User: The target is the Clp protease adapter ClpS from Hyphomicrobiales: MVGETMADKTIVKPDTTTKTKTAPKTKRPPLYKVILLNDDYTPREFVVLVLKAVFRMGEETANRVMMTAHRRGACVIAVYTRDVAETKAKEATELGKSKGYPLFFTTEPEE
The starting binder is a nanobody, numbered sequentially: QVQLQESGGGLVQAGGSLRLSCAASGNIISRYTNGWYRQAPGKEREFVAAINYLGITQYADSVKGRFTISRDNAKNTVYLQMNSLKPEDTAVYYCASLARGYWGQGTQVTVSS

A model of the two together, with the target as the first chain:
């Protein structure tokens, strides 16, 4: 058998590899980014506080995220399943709203 | 690579209106968070408005009630309707796809007294 190589019989493979020849049959839930937007009005220390409280960031990481959003306009801060991402983004945004700030955490699909 | 192209800028008297458009070369307006930033001479770029895939919007306090962000997913375009314009709204306005890092080249808006 000098040809090749059609995938139709050859290397008959163990069941453990069968699924790699076709599209995956299982689906993972789609993941969603949570994104902090820069707004120029919310105090920096409040942004850091929200990042620590809602997203459990350490102080240094929270400061880097806040400064990245300032410099680039936005920073992706976390990835979750859809319901978790939307819930946390809403919770964080509402904390800003409760203080009269335009703080905005948004979501979008990762893919 | 996605390109963003702004249009609709120009010179307008205070109290007037302009509508900016941002056309995307890829299918990103319906999927992602897109928005507008502006930069006046000698100042840092500042946030103006954003709209996400759910249609949820946010505005800078300085433009709330005067500006409206919207989109047309079929045209892959984001809009900024600017009413009651003030001289302090004078700036270059940039369209952006925020987490994707895509930015347009900007369109000048000049509001004269």
């Amino acid at each position: 058998m000098v040809g090749e190589t059609m995938a139709d019989k050859t290397i008959v493979k163990p069941d453990t590899t069968t699924k790699t020849k076709t599209a995956p049959k299982t689906k993972r839930p789609p993941l969603y980014k949570v994104i902090l937007l820069n707004d120029d009005y919310t105090p920096r220390e409040f942004v850091v506080l929200v990042l620590k409280a809602v997203f459990r960031m350490g102080e240094e990481t929270a400061n880097r995220v806040m400064m990245t959003a300032h410099r680039r306009g936005a920073c992706v801060i976390a990835v979750y399943t859809r319901d978790v991402a939307e819930t946390k983004a809403k919770e964080a945004t509402e904390l800003g709203k409760s203080k009269g700030y335009p703080l905005f955490f948004t979501t979008e699909p990762e893919e | 690579q996605v390109q963003l192209q702004e249009s609709g800028g120009g010179l307008v008297q205070a109290g007037g209106s302009l509508r900016l458009s941002c056309a995307a070369s890829g299918n990103i307006i319906s999927r992602y968070t897109n928005g507008w930033y502006r930069q006046a001479p000698g100042k840092e770029r500042e946030f103006v408005a954003a709209i996400n895939y759910l249609g949820i919007t946010q505005y800078a306090d300085s433009v709330k009630g005067r500006f409206t962000i919207s989109r047309d997913n079929a045209k892959n375009t984001v809009y900024l309707q600017m009413n009651s314009l003030k001289p302090e709204d004078t700036a270059v306005y940039y369209c952006a796809s925020l987490a994707r890092g895509y930015w347009g080249q900007g369109t000048q808006v000049t509001v004269s007294s």
Where does it sit?

Advisor: It covers target strand residues I35 and T106 to P109, loop residues including F104, and helical E86. All structures and binding effects here are model predictions, and experiments could disagree.

User: In the model, does N52Q+Y53F tighten or loosen the complex?

Advisor: It loosens it greatly. In CDR2, N52 hydrogen-bonds to target T106, while Y53 hydrogen-bonds to target E86 and lies against Y32 and T107 to P109. Lengthening one side chain and removing the other's hydroxyl may disrupt both bonds, but the candidate has no reliable pose.

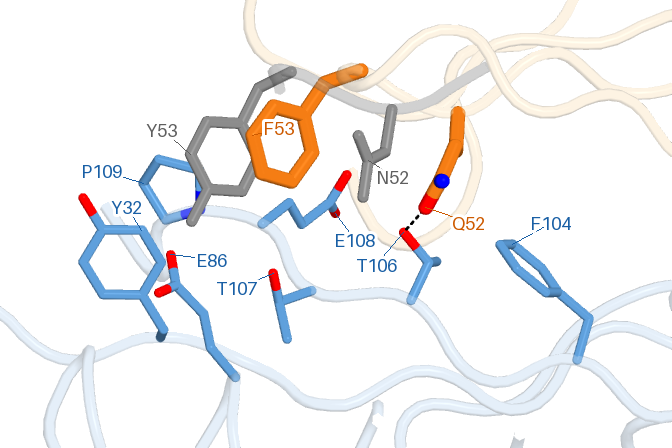
N52Q+Y53F near target E86 and T106, with old side chains gray, new ones orange and target residues blue. Throughout, dashed lines are the polar contacts of just the one model drawn; the description keeps to bonds found in a majority of the models.

User: What would you expect A50P+Y59H to do to binding?

Advisor: Probably strengthen it, making this the running best. In CDR2, proline keeps alanine's contact with target F104 and adds L37, plausibly filling a hydrophobic patch better. Residue 59 only grazes target P102 either way, though neither mutation is tested alone.

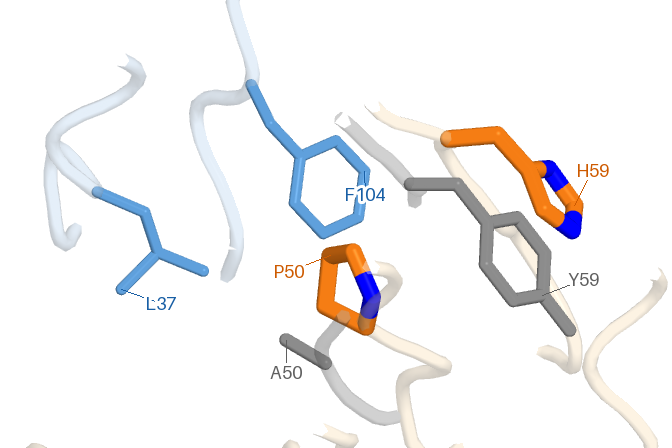
A50P+Y59H with target L37 and F104.

User: Is complex formation favoured or disfavoured by R31S+L98F?

Advisor: Strongly disfavoured, in the prediction. CDR1 residue 31 is peripheral before and after. In CDR3, L98 rests on target G73 and A74, whereas phenylalanine shifts to L37, perhaps too bulky for the original spot.

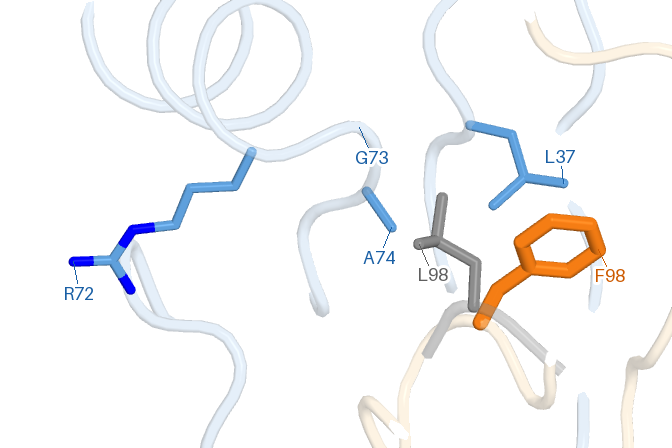
L98F with target L37, G73 and A74.

User: In what direction, if any, would Y53D+L54H move binding?

Advisor: Predicted binding stays about level, so the running best stands. Aspartate loses tyrosine's packing and hydrogen bonds to target E86 and T107, and puts negative charge near E86. Histidine keeps leucine's contact with E86 and adds a hydrogen bond, which may compensate.

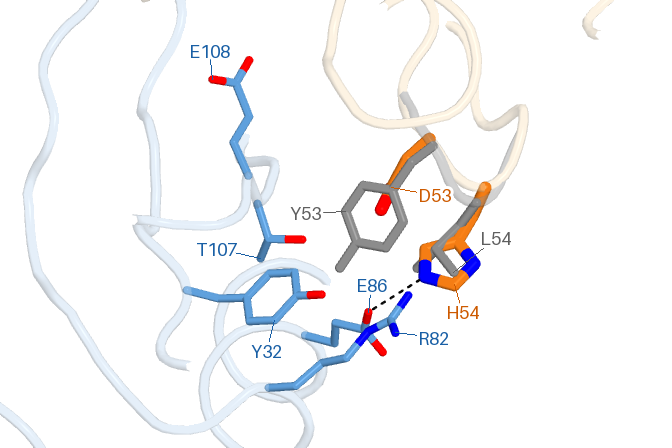
Y53D+L54H with target E86 and T107.

User: What consequence does T57H+R100Y have?

Advisor: Predicted binding becomes much weaker. CDR2 residue 57 skims target F104 either way. CDR3's R100 brushes target E108 and E111, while tyrosine makes no lasting contact. Losing positive charge near these acids might matter, but such faint contacts explain little.

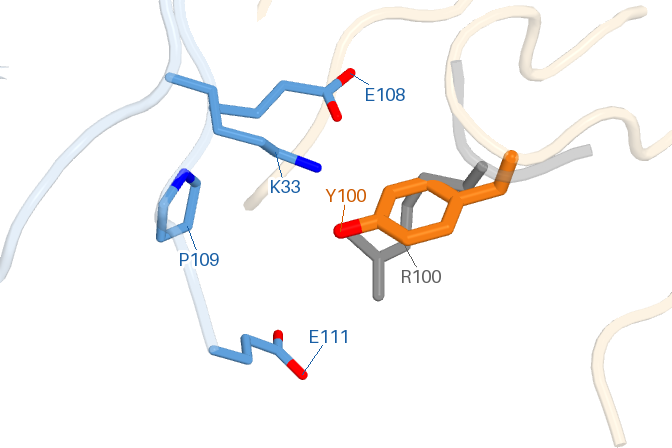
R100Y with target E108 and E111.

User: Does Y53M+R100L tighten or loosen the modelled complex?

Advisor: It loosens it sharply, leaving no dependable pose. Methionine cannot reproduce Y53's hydrogen bonds to target E86 and T107, and leucine removes the charge near E108. Either could be responsible.

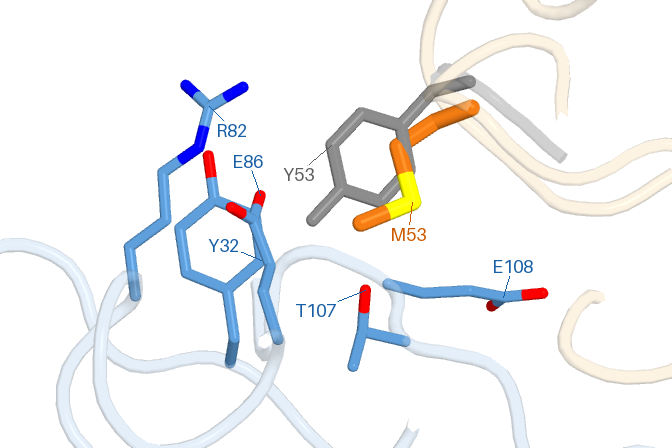
Y53M, laid onto the earlier design's pose, with target E86 and T107.

User: What do you expect from P50A+Y53S?

Advisor: Probably far weaker binding, with no trustworthy pose. Alanine undoes the proline that touches target L37, and serine is presumably too short to span target Y32, E86 and T107 as tyrosine does.

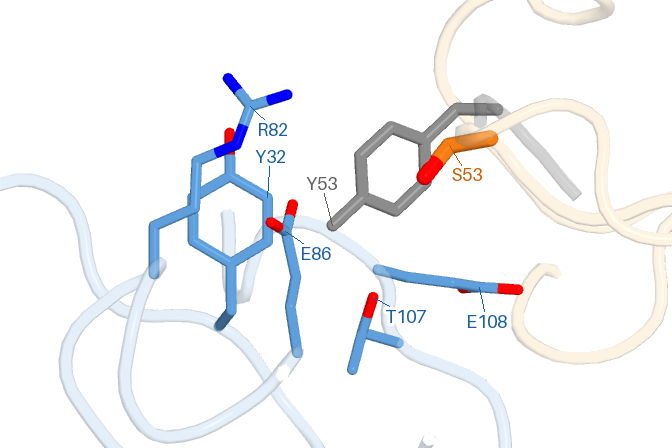
Y53S, laid onto the earlier design's pose, with target Y32, E86 and T107.

User: Does I56F favour or disfavour complex formation?

Advisor: Neither, in the model, and it is not kept. Both side chains lie against target F104, suggesting that this CDR2 position accepts either hydrophobic shape.

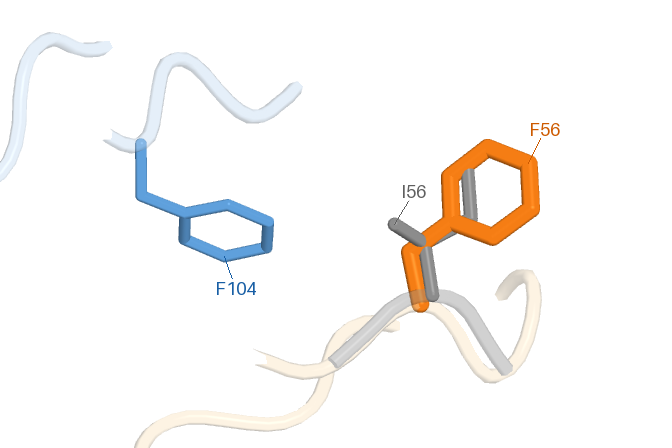
I56F with target F104.

User: Which way would T57N move binding?

Advisor: Upward, by prediction, giving a new running best. Threonine grazes target F104, and asparagine also grazes K97. Framework F47 gains contact with target P102 as binder D61 loses it. These small shifts do not clearly explain the gain.

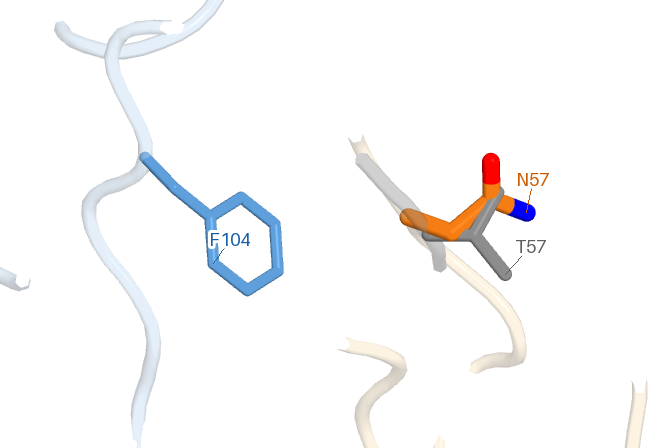
T57N with target F104.

User: What follows from Y53G+L54I?

Advisor: Binding is predicted to weaken. Glycine gives up all of tyrosine's contacts, and isoleucine only skims target R82 and E86, where leucine leans on E86. CDR2 seemingly loses its hold on the helix.

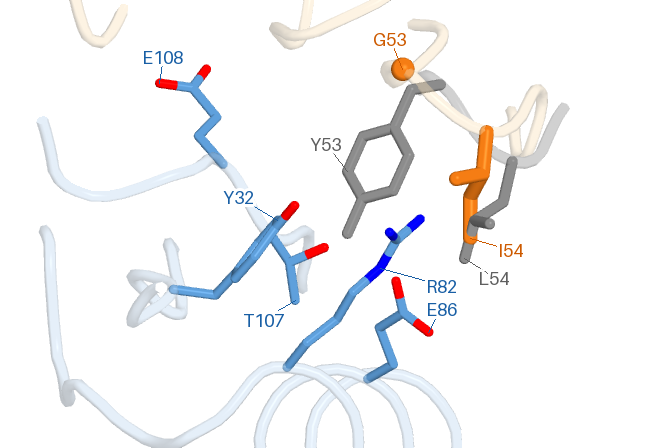
Y53G+L54I with target R82 and E86.

User: Is the modelled complex tighter or looser with R31K+Y32N?

Advisor: Much looser. In the running best, R31 forms a salt bridge with target E111, and binder Y32 hydrogen-bonds to E111 while covering E108 and P109. Lysine loses the bridge here, and asparagine engages only E108, so CDR1's release of E111 may be the cost.

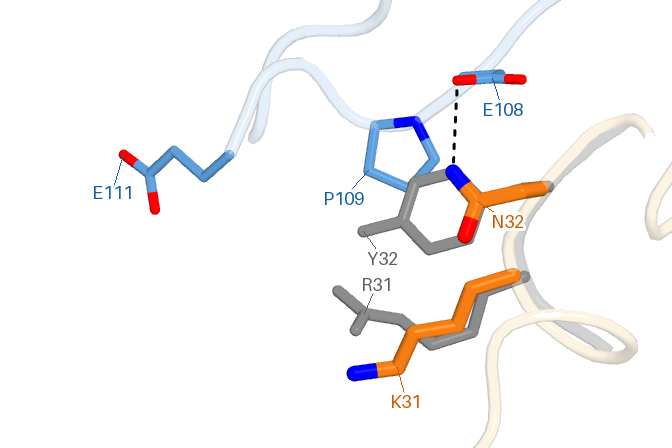
R31K+Y32N with target E108, P109 and E111.

User: What would you expect of R31G+Y32F?

Advisor: Probably a large loss of binding, and no credible pose emerges. The pair removes the charge and the hydroxyl that engage target E111, while glycine may also make CDR1 floppier.

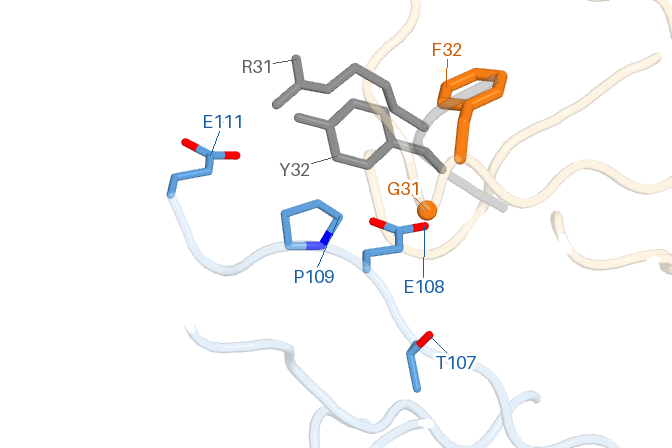
R31G+Y32F with target P109 and E111.

User: Is binding favoured by R31K+Y53F?

Advisor: It is heavily disfavoured in the model. Lysine keeps the salt bridge to target E111 this time. Phenylalanine still touches target Y32 and T107 but shifts toward E108 and P109, losing both hydrogen bonds. That points to the missing hydroxyl, without isolating it.

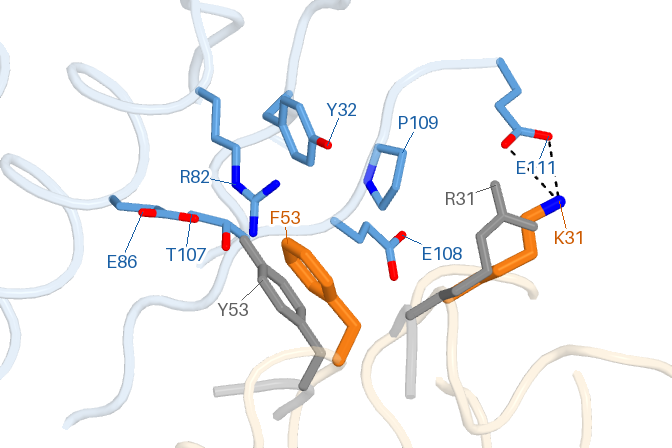
R31K+Y53F with target E86, T107 and E111.

User: In what direction does P50L+Q58M take binding?

Advisor: Steeply downward, as computed. Leucine retains proline's contacts with target L37 and F104. Methionine still lies on target P102 and F104 but lacks Q58's hydrogen bond to the L103 backbone. Binder T33 also loses its bond to target T106, so preserved packing seems insufficient.

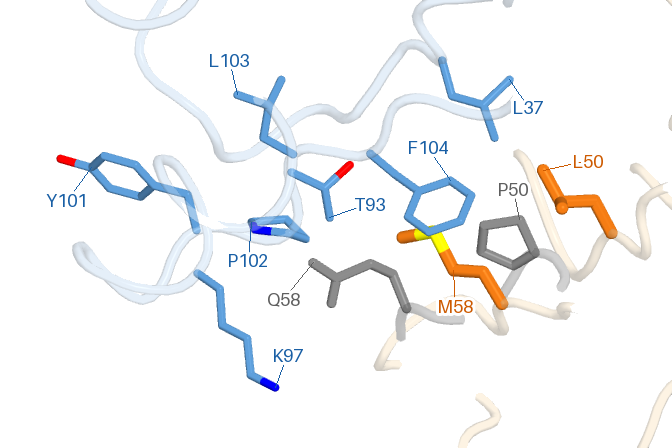
P50L+Q58M with target L37, P102, L103 and F104.

User: What is the consequence of Y53H+L54R?

Advisor: Predicted binding becomes weaker. Histidine hydrogen-bonds to target E86 and the T107 backbone but loses tyrosine's contact with target Y32. Arginine replaces leucine's packing with a salt bridge to E86, possibly offset by repulsion from target R82.

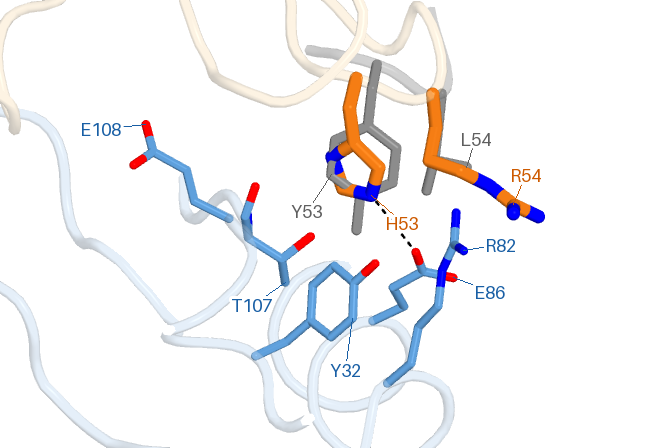
Y53H+L54R with target Y32, R82, E86 and T107.

User: Does L98V+A99H tighten or loosen the modelled complex?

Advisor: It tightens it and becomes the running best. In CDR3, valine keeps leucine's contact with target G73. Histidine keeps alanine's contact with target I35 and adds a hydrogen bond to K33. Binder R100 gains a salt bridge to target E108, though it also nears the positive K33. The new polar links plausibly account for the pair's gain.

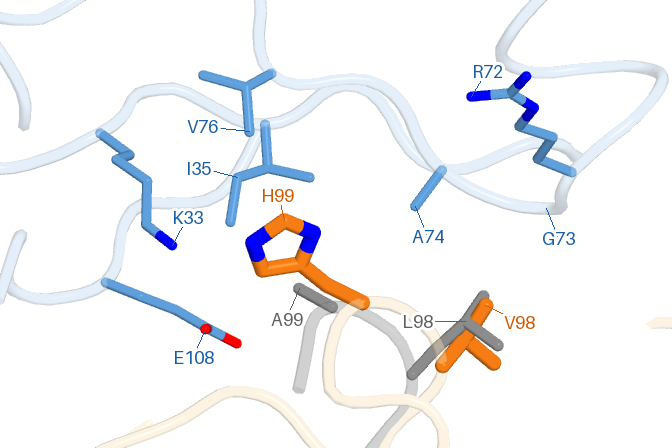
L98V+A99H with target K33, I35, G73 and E108.

User: What would you expect Y53E+L54H to do?

Advisor: Probably weaken binding greatly. Histidine again adds a hydrogen bond to target E86, while glutamate trades tyrosine's contacts for like charge beside that acid. The contacts do not explain why aspartate is tolerated in the earlier background.

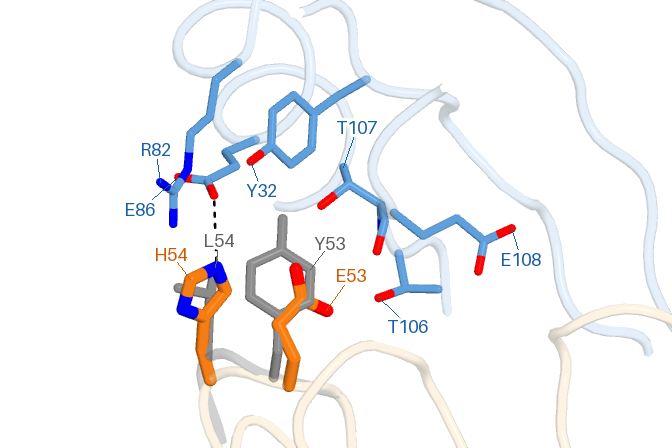
Y53E+L54H with target E86 and T107.

User: Which design is best overall?

Advisor: The one carrying A50P+T57N+Y59H+L98V+A99H, predicted to bind far better than the start, with a confidently modelled interface: QVQLQESGGGLVQAGGSLRLSCAASGNIISRYTNGWYRQAPGKEREFVAPINYLGINQHADSVKGRFTISRDNAKNTVYLQMNSLKPEDTAVYYCASVHRGYWGQGTQVTVSS

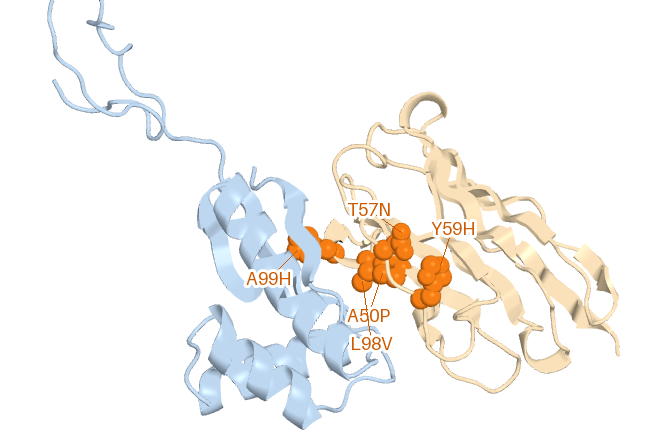
The final complex, with the target pale blue, the binder pale orange and side chains changed from the start as orange spheres.

User: What does this target want from a binder?

Advisor: The predictions favour hydrophobic cover for target L37 and F104, from proline at binder position 50 and isoleucine or phenylalanine at 56. Around that they favour polar anchors: T33 and N52 to target T106, Q58 to the target L103 backbone, and Y53 to target E86 and T107, with L54 alongside. Asparagine is preferred to threonine at 57, for unclear reasons, and framework residues hold target Y41.

In CDR3 they favour compact V98, hydrogen-bonding H99 by target K33, and positive R100 by target E108. In CDR1, R31 and Y32 are best retained near the target's acidic end.

Avoid removing hydrogen-bonding groups, adding bulk at 98, or placing charges beside like charges at target E86 and R82. No candidate replacing Y53 improves predicted binding, although most of these lessons rest on paired mutations, which leave individual contributions uncertain.